Stepwise mutation of a minibinder against an RNA-binding protein

The target is an RNA-binding protein with the sequence: MVLGGNSGLRRHFIKVKDFRRLLESLPEPLGDRLSQGLPKKFNVEVGEAEEGFKVYLVDGKPLLLVDGDGRVMPPLTASESLAMLPRVVVDRGAIPHICNGADVMRPGIVQVEGEFDGKSLVVVVDVDHRKPLALGVALLSSREVRRCEKGKMVKTIHYVGDKIWNLYRNL

The starting minibinder has the sequence: MKYNLDKLIELIAFHLLPEDPREEKLRLAEDYVELLIEVGGDEVTEETIEEIADEIEVETGDEDEREELYEIFAEALERVRRRQ

Co-folded model of the target and the binder:
């Protein structure tokens, strides 16, 4: 059994109905898109990780994460899913900080793409190439972020290179 | 400082995947090399480029892509150094 492999993710099967409930909590259209893309018949596993994160796998492939506060998000490897989320675009100088788990401060934000309310899931991307750096929770609405000149705007909850990333990046 | 470079190397390897045209990969590589130098200064060497290429091979399982991206990053490093 692959439990306890180098990925470090121990996992067990769960009911499909419980997994479908998680899909319903995603921002639309992402939840519907993922639900429609599921195979007719599939197995779902959940792996538990640090800080209360859970990694959900469909037929062995990571499809959803849930953080310790119950927030549901796609993995950072899921390009199509990330493309459906609003984006917070940061300057080059912010990249090293975000790679270390820093929250996103207003001075580092170049622009906001898409519309969102406070507490919404957003993708943090770089200005030059729009490549994903992190997933975070907006602390203010998209309109308020555009208007503000300083302060914390996005709380980083998952970033490329963190421990959670390393558990699923090669599955 | 080495820790910060390692995090950037992981990010770079994740972002530089195979489907882009060579010229676009080179532009991206130049931007990342500039960022690496801003963070790591003199610690950024040809060995750093080898680490990026190795991490790409870990990501992709593809030795040919490792070789291609090593050459692209080596060229990028040369170009950035000429501009410095």
């Amino acid at each position: 059994m692959v439990l306890g492999g180098n990925s470090g993710l121990r996992r067990h099967f769960i009911k499909v109905k419980d997994f479908r409930r998680l899909l319903e909590s995603l921002p639309e259209p992402l939840g519907d898109r993922l639900s429609q893309g599921l195979p007719k018949k599939f197995n779902v596993e959940v792996g538990e990780a640090e800080e209360g994160f859970k990694v959900y796998l469909v037929d062995g492939k990571p499809l959803l994460l849930v953080d310790g506060d119950g927030r549901v998000m796609p993995p950072l490897t899921a390009s199509e899913s990330l493309a459906m989320l609003p984006r917070v675009v940061v300057d080059r100088g912010a990249i090293p900080h975000i790679c270390n788990g820093a929250d996103v401060m207003r001075p580092g934000i170049v622009q906001v793409e898409g519309e969102f309310d406070g507490k919404s899931l957003v993708v943090v991307v770089d200005v030059d190439h729009r490549k994903p750096l992190a997933l975070g929770v907006a602390l203010l609405s998209s309109r308020e972020v555009r208007r503000c000149e300083k302060g914390k705007m996005v709380k980083t909850i998952h970033y490329v290179g963190d421990k959670i990333w390393n558990l699923y990046r090669n599955l | 400082m080495k820790y910060n470079l390692d995090k950037l190397i992981e990010l770079i390897a994740f972002h530089l995947l195979p489907e882009d045209p060579r010229e676009e990969k080179l532009r991206l590589a130049e931007d990342y090399v500039e960022l690496l130098i801003e963070v790591g200064g003199d610690e950024v060497t040809e060995e750093t480029i080898e680490e990026i290429a190795d991490e790409i091979e870990v990501e992709t399982g593809d030795e040919d892509e490792r070789e291609e991206l090593y050459e692209i990053f080596a060229e990028a490093l040369e170009r950035v150094r000429r501009r410095q």

All structures and binding outcomes here are computed predictions, not measurements.

In step 1, L11E+L28D+V39A is predicted to weaken binding greatly. Binder Leu11, on helix 1, normally rests against target Cys99, Leu133 and Val160, while Leu28 and Val39, on helix 2, meet target His129 and Pro96. The variant cannot be placed reliably on the target. Burying a carboxylate in a nonpolar patch is a plausible cause, though no mutation is tested alone. The starting design remains the incumbent, the best design so far.

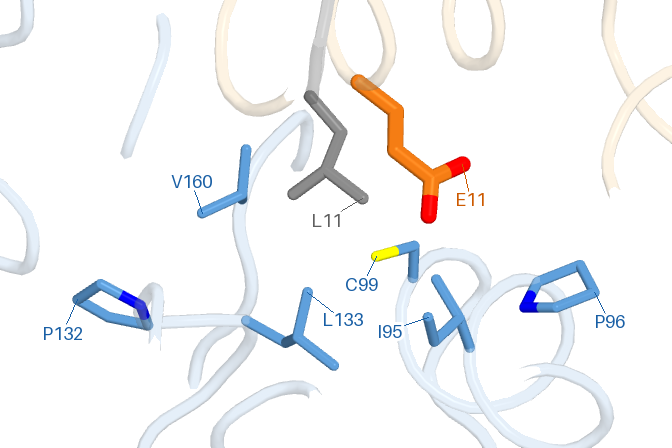
L11E is shown with the old side chain gray, the new one orange and target residues, including Cys99, Leu133 and Val160, blue. Only one of the repeated predictions is pictured each time, with dashes for its possible hydrogen bonds; only those that persist from model to model count as bonds in the text.

In step 2, one would expect F14M+E34P+E59F to bind far more weakly than the incumbent. Binder Phe14 lies against target Thr77, Pro132, Val160 and Trp165, and Glu34 and Glu59 form salt bridges with target Arg92 and Arg169. No dependable complex emerges. Losing the ring and both charges may contribute, as may a proline within helix 2.

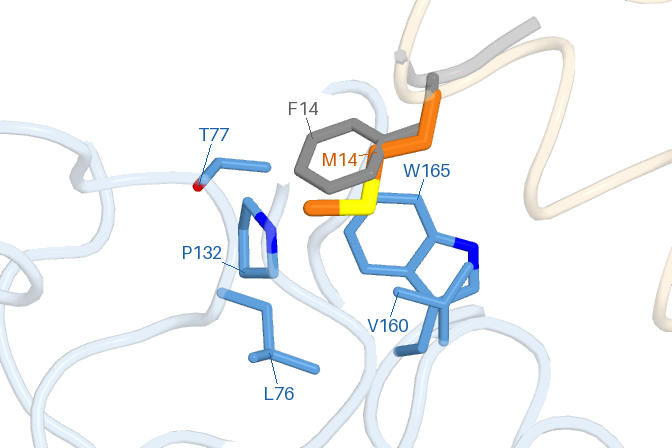
F14M is shown with target Thr77, Pro132, Val160 and Trp165.

Step 3, E10K+L28V+L35K, yields a binder predicted to be far looser, with no clear binding position. Binder Leu35 had covered target Arg92, Ile95 and Pro96, so lysine there would bring positive charge to a largely nonpolar patch beside an arginine. Reversing binder Glu10 and shortening Leu28 may add to the loss.

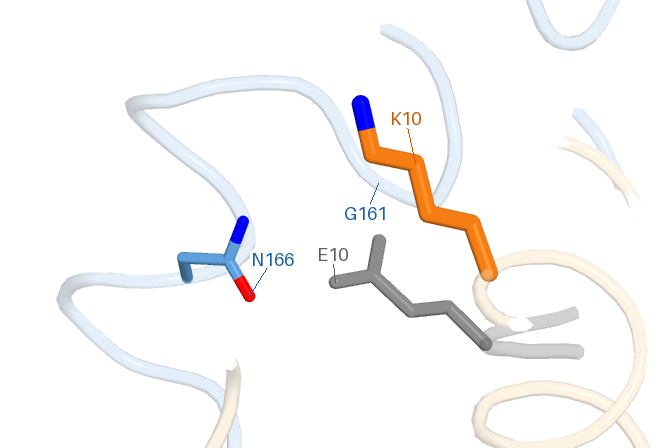
E10K is shown with target Gly161 and Asn166.

According to the prediction for step 4, K7E+D31S binds far worse than the incumbent. Binder Lys7 had hydrogen-bonded to the backbone of target Gly161, and Asp31 had paired with target Arg92 and hydrogen-bonded to His129. The variant's placement is uncertain, but glutamate cannot donate lysine's hydrogen bond and serine cannot form a salt bridge.

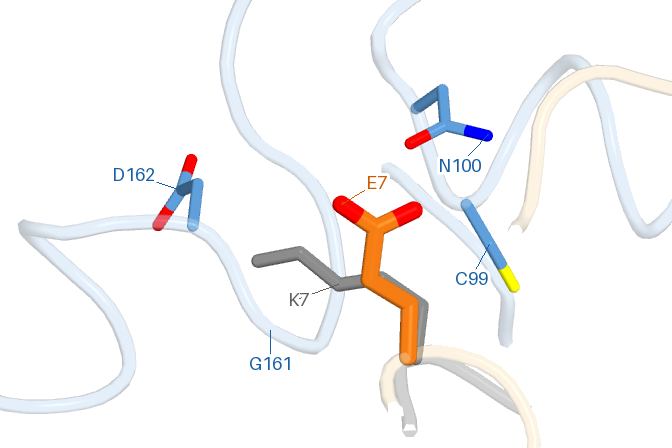
K7E is overlaid on the incumbent's pose beside target Cys99, Asn100, Gly161 and Asp162.

Modeling of step 5 suggests that with E10F+Y32F+E38F the binder loses much of its affinity. All three original residues only graze the target, and the variant has no reliable pose, so the contacts do not explain the result.

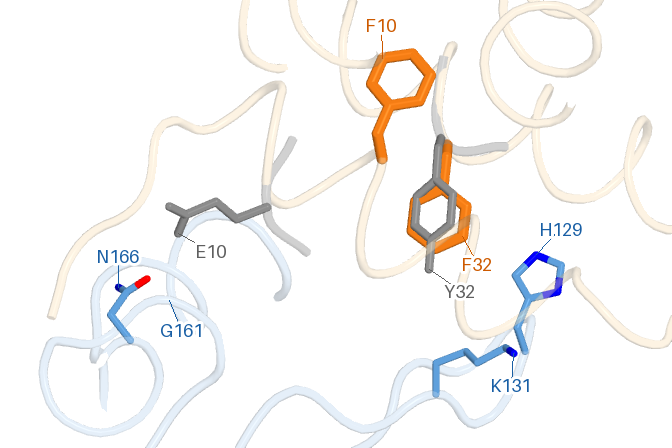
E10F and Y32F are overlaid on the incumbent's pose beside target His129, Lys131, Gly161 and Asn166.

In step 6, K7R+F14L sharply weakens predicted binding and leaves the complex ill defined. Both mutations are conservative, but leucine may underfill the target surface between Thr77 and Trp165, and arginine may fit poorly at target Gly161. Their effects cannot be separated.

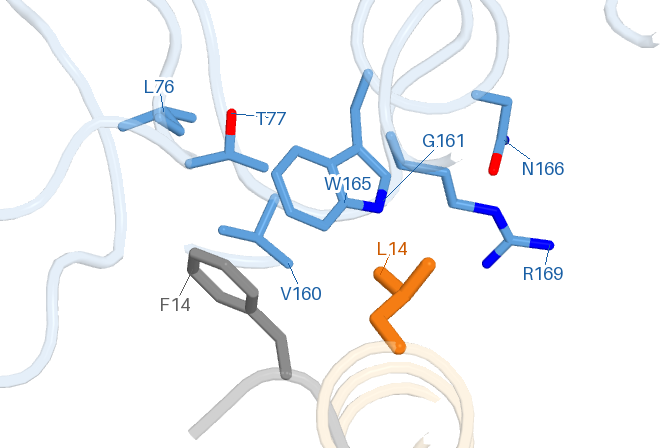
F14L is shown with target Leu76, Thr77, Val160 and Trp165.

In step 7, one would expect V58E+E59M to bind far more tightly than the incumbent. On binder helix 3, Val58 had only brushed target Asn170. Glu58 now takes over the salt bridge to target Arg169 from position 59, where methionine makes only light contact. Binder Glu10 also gains bonds to target Trp165 and Arg169, and Asp20 pairs with target Lys131. Moving the charge probably organizes a better acidic cluster around the arginine. This variant becomes the incumbent.

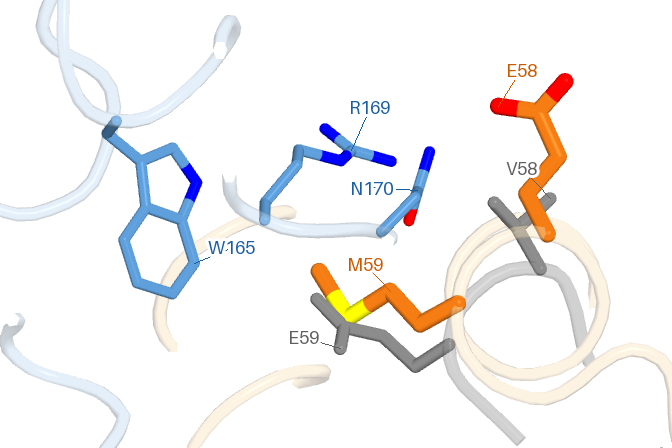
V58E and E59M are shown with target Trp165, Arg169 and Asn170.

Step 8, L11A+L28M, gives a binder computed to be looser than the incumbent. Binder Ala11 still reaches target Val160 but no longer Cys99 or Leu133, whereas Met28 stays against target His129. Binder His15 also stops packing against target Pro132, and Asp20 loses its salt bridge. The space left by the smaller alanine is the likeliest cause.

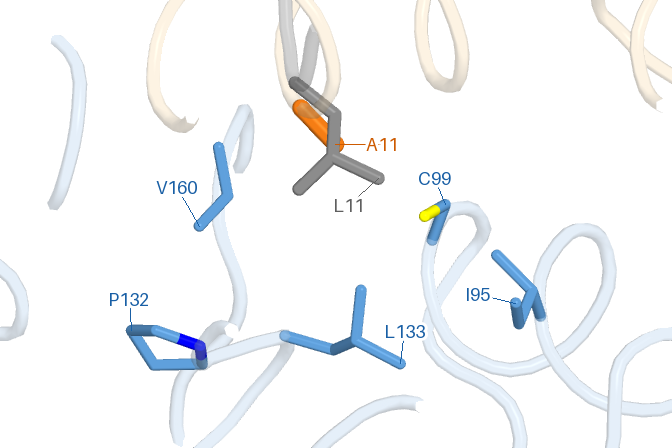
L11A is shown with target Cys99, Leu133 and Val160.

According to the prediction for step 9, Y3S+K7N+L28N binds worse. Binder Ser3 gives up tyrosine's contacts with target Pro96 and His97, and Asn7 bonds to the target backbone at Cys99 instead of Gly161. Binder Asn28 gains a hydrogen bond to target His129 as binder Asp31 loses its own. The new contacts apparently fail to compensate.

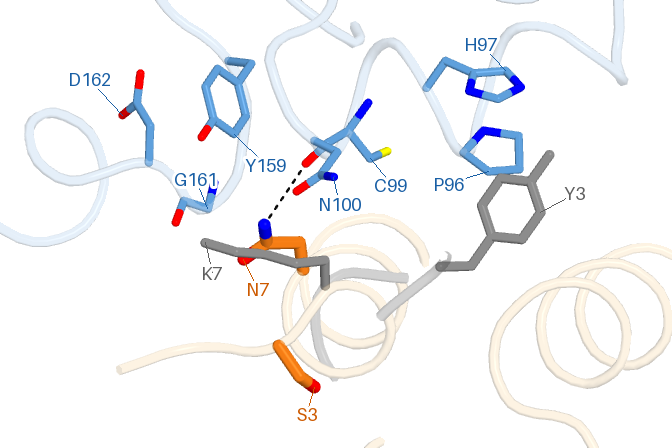
K7N and Y3S are shown with target Pro96, His97, Cys99 and Gly161.

Modeling of step 10 suggests that Y3V+E10F+M59H costs the binder much of its affinity. Binder Phe10 leans on target Trp165 but lacks glutamate's hydrogen bond and salt bridge, and Glu58 also loses target Arg169. Binder Val3 keeps only target Pro96, and His59 remains marginal. Disruption of the acidic cluster probably contributes.

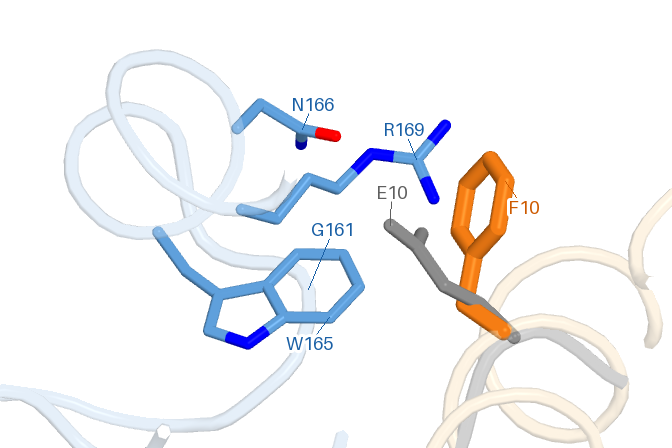
E10F is shown with target Trp165, Asn166 and Arg169.

In step 11, N4Q+L35E is predicted to weaken binding severely, and no trustworthy pose results. Binder Asn4 had scarcely met target Asn100, so suspicion falls on Leu35. As with lysine earlier, a charge seems ill suited to target Ile95 and Pro96, even one that could complement Arg92.

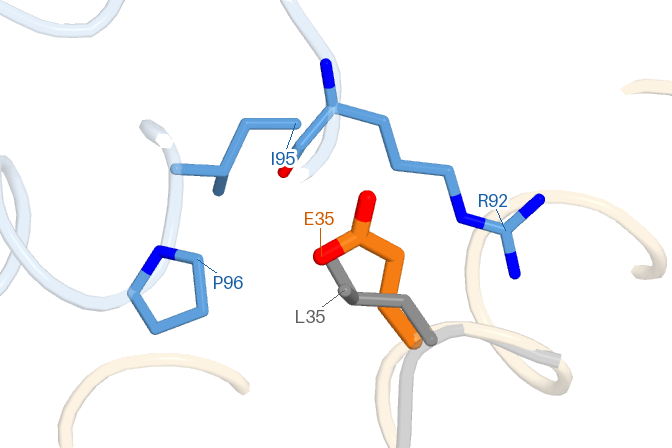
L35E is overlaid on the incumbent's pose beside target Arg92, Ile95 and Pro96.

In step 12, one would expect L8Y+E34R+L35V to bind far more weakly. Binder Arg34 forfeits the salt bridge to target Arg92, and the shorter Val35 no longer reaches target Ile95. Either could matter. Binder position 8 stays peripheral, while Asp20 loses its salt bridge and Glu10 adds packing against target Arg169.

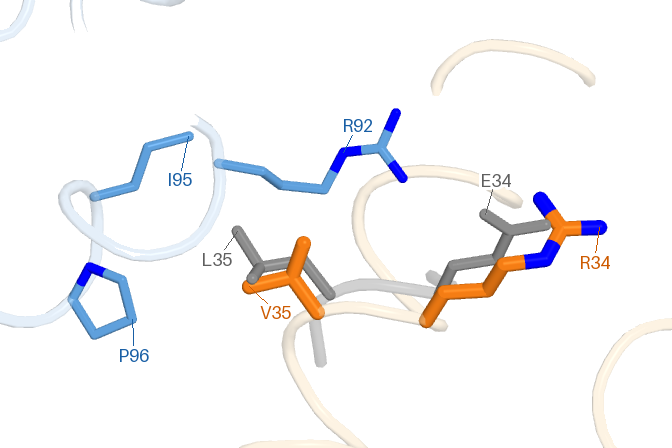
L35V and E34R are shown with target Arg92, Ile95 and Pro96.

Step 13, P18E+E55D, gives a binder predicted to be about on par with the incumbent. Glu18, in a binder loop, turns a glancing contact with target Lys131 into a salt bridge, while the shorter Asp55 loses one to target Arg169. The effects may cancel, and neither mutation is kept.

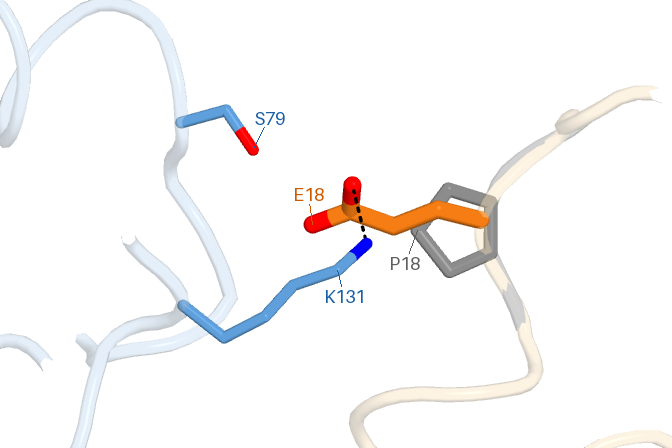
P18E is shown with target Ser79 and Lys131.

According to the prediction for step 14, N4D+L28M+E65K binds better, and it becomes the incumbent. Binder Asp4 forms a hydrogen bond to target Asn100, and Met28 extends its packing from target His129 to Lys131. Binder Lys65 makes no lasting contact. The gains seem to outweigh the same His15 and Asp20 losses seen in the binder in step 8. That variant also carried L28M, and no single mutation can be credited.

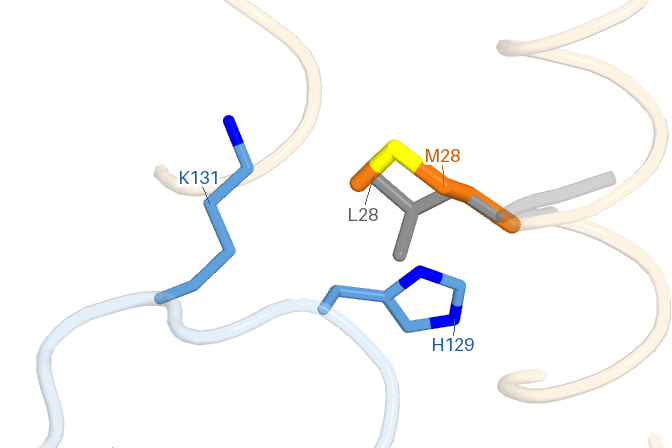
L28M is shown with target His129 and Lys131.

Modeling of step 15 suggests that with Y32L+L35Y the binder suffers a large loss of affinity. Binder Tyr32 had only skimmed target His129 and Lys131, whereas Leu35 had fitted against target Arg92, Ile95 and Pro96. Tyrosine may be too bulky there, although the variant gives no reliable structure to confirm it.

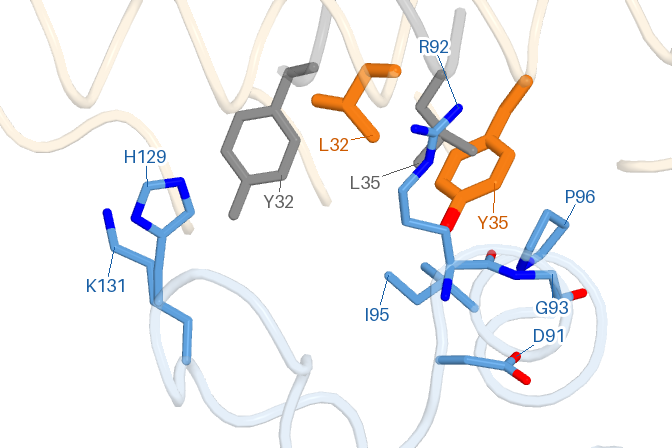
L35Y and Y32L are shown with target Arg92, Ile95, Pro96, His129 and Lys131.

The best design carries N4D+L28M+V58E+E59M+E65K and is predicted to bind far better than the start, with a confidently modeled interface. Its sequence is: MKYDLDKLIELIAFHLLPEDPREEKLRMAEDYVELLIEVGGDEVTEETIEEIADEIEEMTGDEDKREELYEIFAEALERVRRRQ

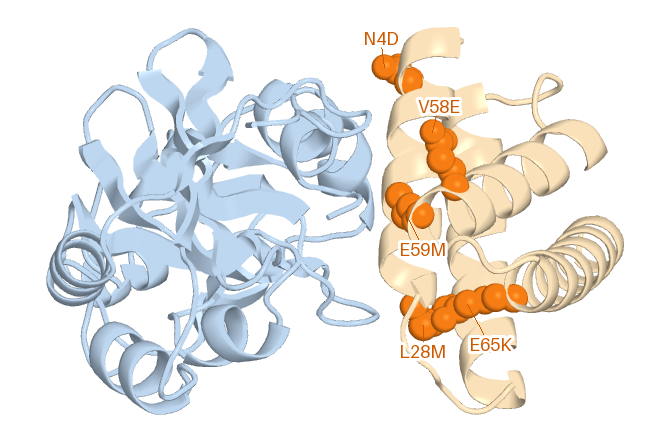
The whole complex is shown with the target pale blue, the binder pale orange and side chains that differ from the start as orange spheres.

The predictions, all from combined mutations, favor a closely fitted nonpolar center on the binder: Leu11 against target Cys99, Leu133 and Val160, aromatic Phe14 against Pro132 and Trp165, and Leu35 against Ile95 and Pro96. Around it they favor acidic binder residues, with Asp31 and Glu34 facing target Arg92, and Glu10, Glu55 and Glu58 facing target Arg169. Binder Tyr3, Asp4, Lys7 and His15 supply hydrogen bonds, and Met28 covers target His129 and Lys131. They disfavor charging or resizing the central side chains and stripping acids from around either target arginine without compensation.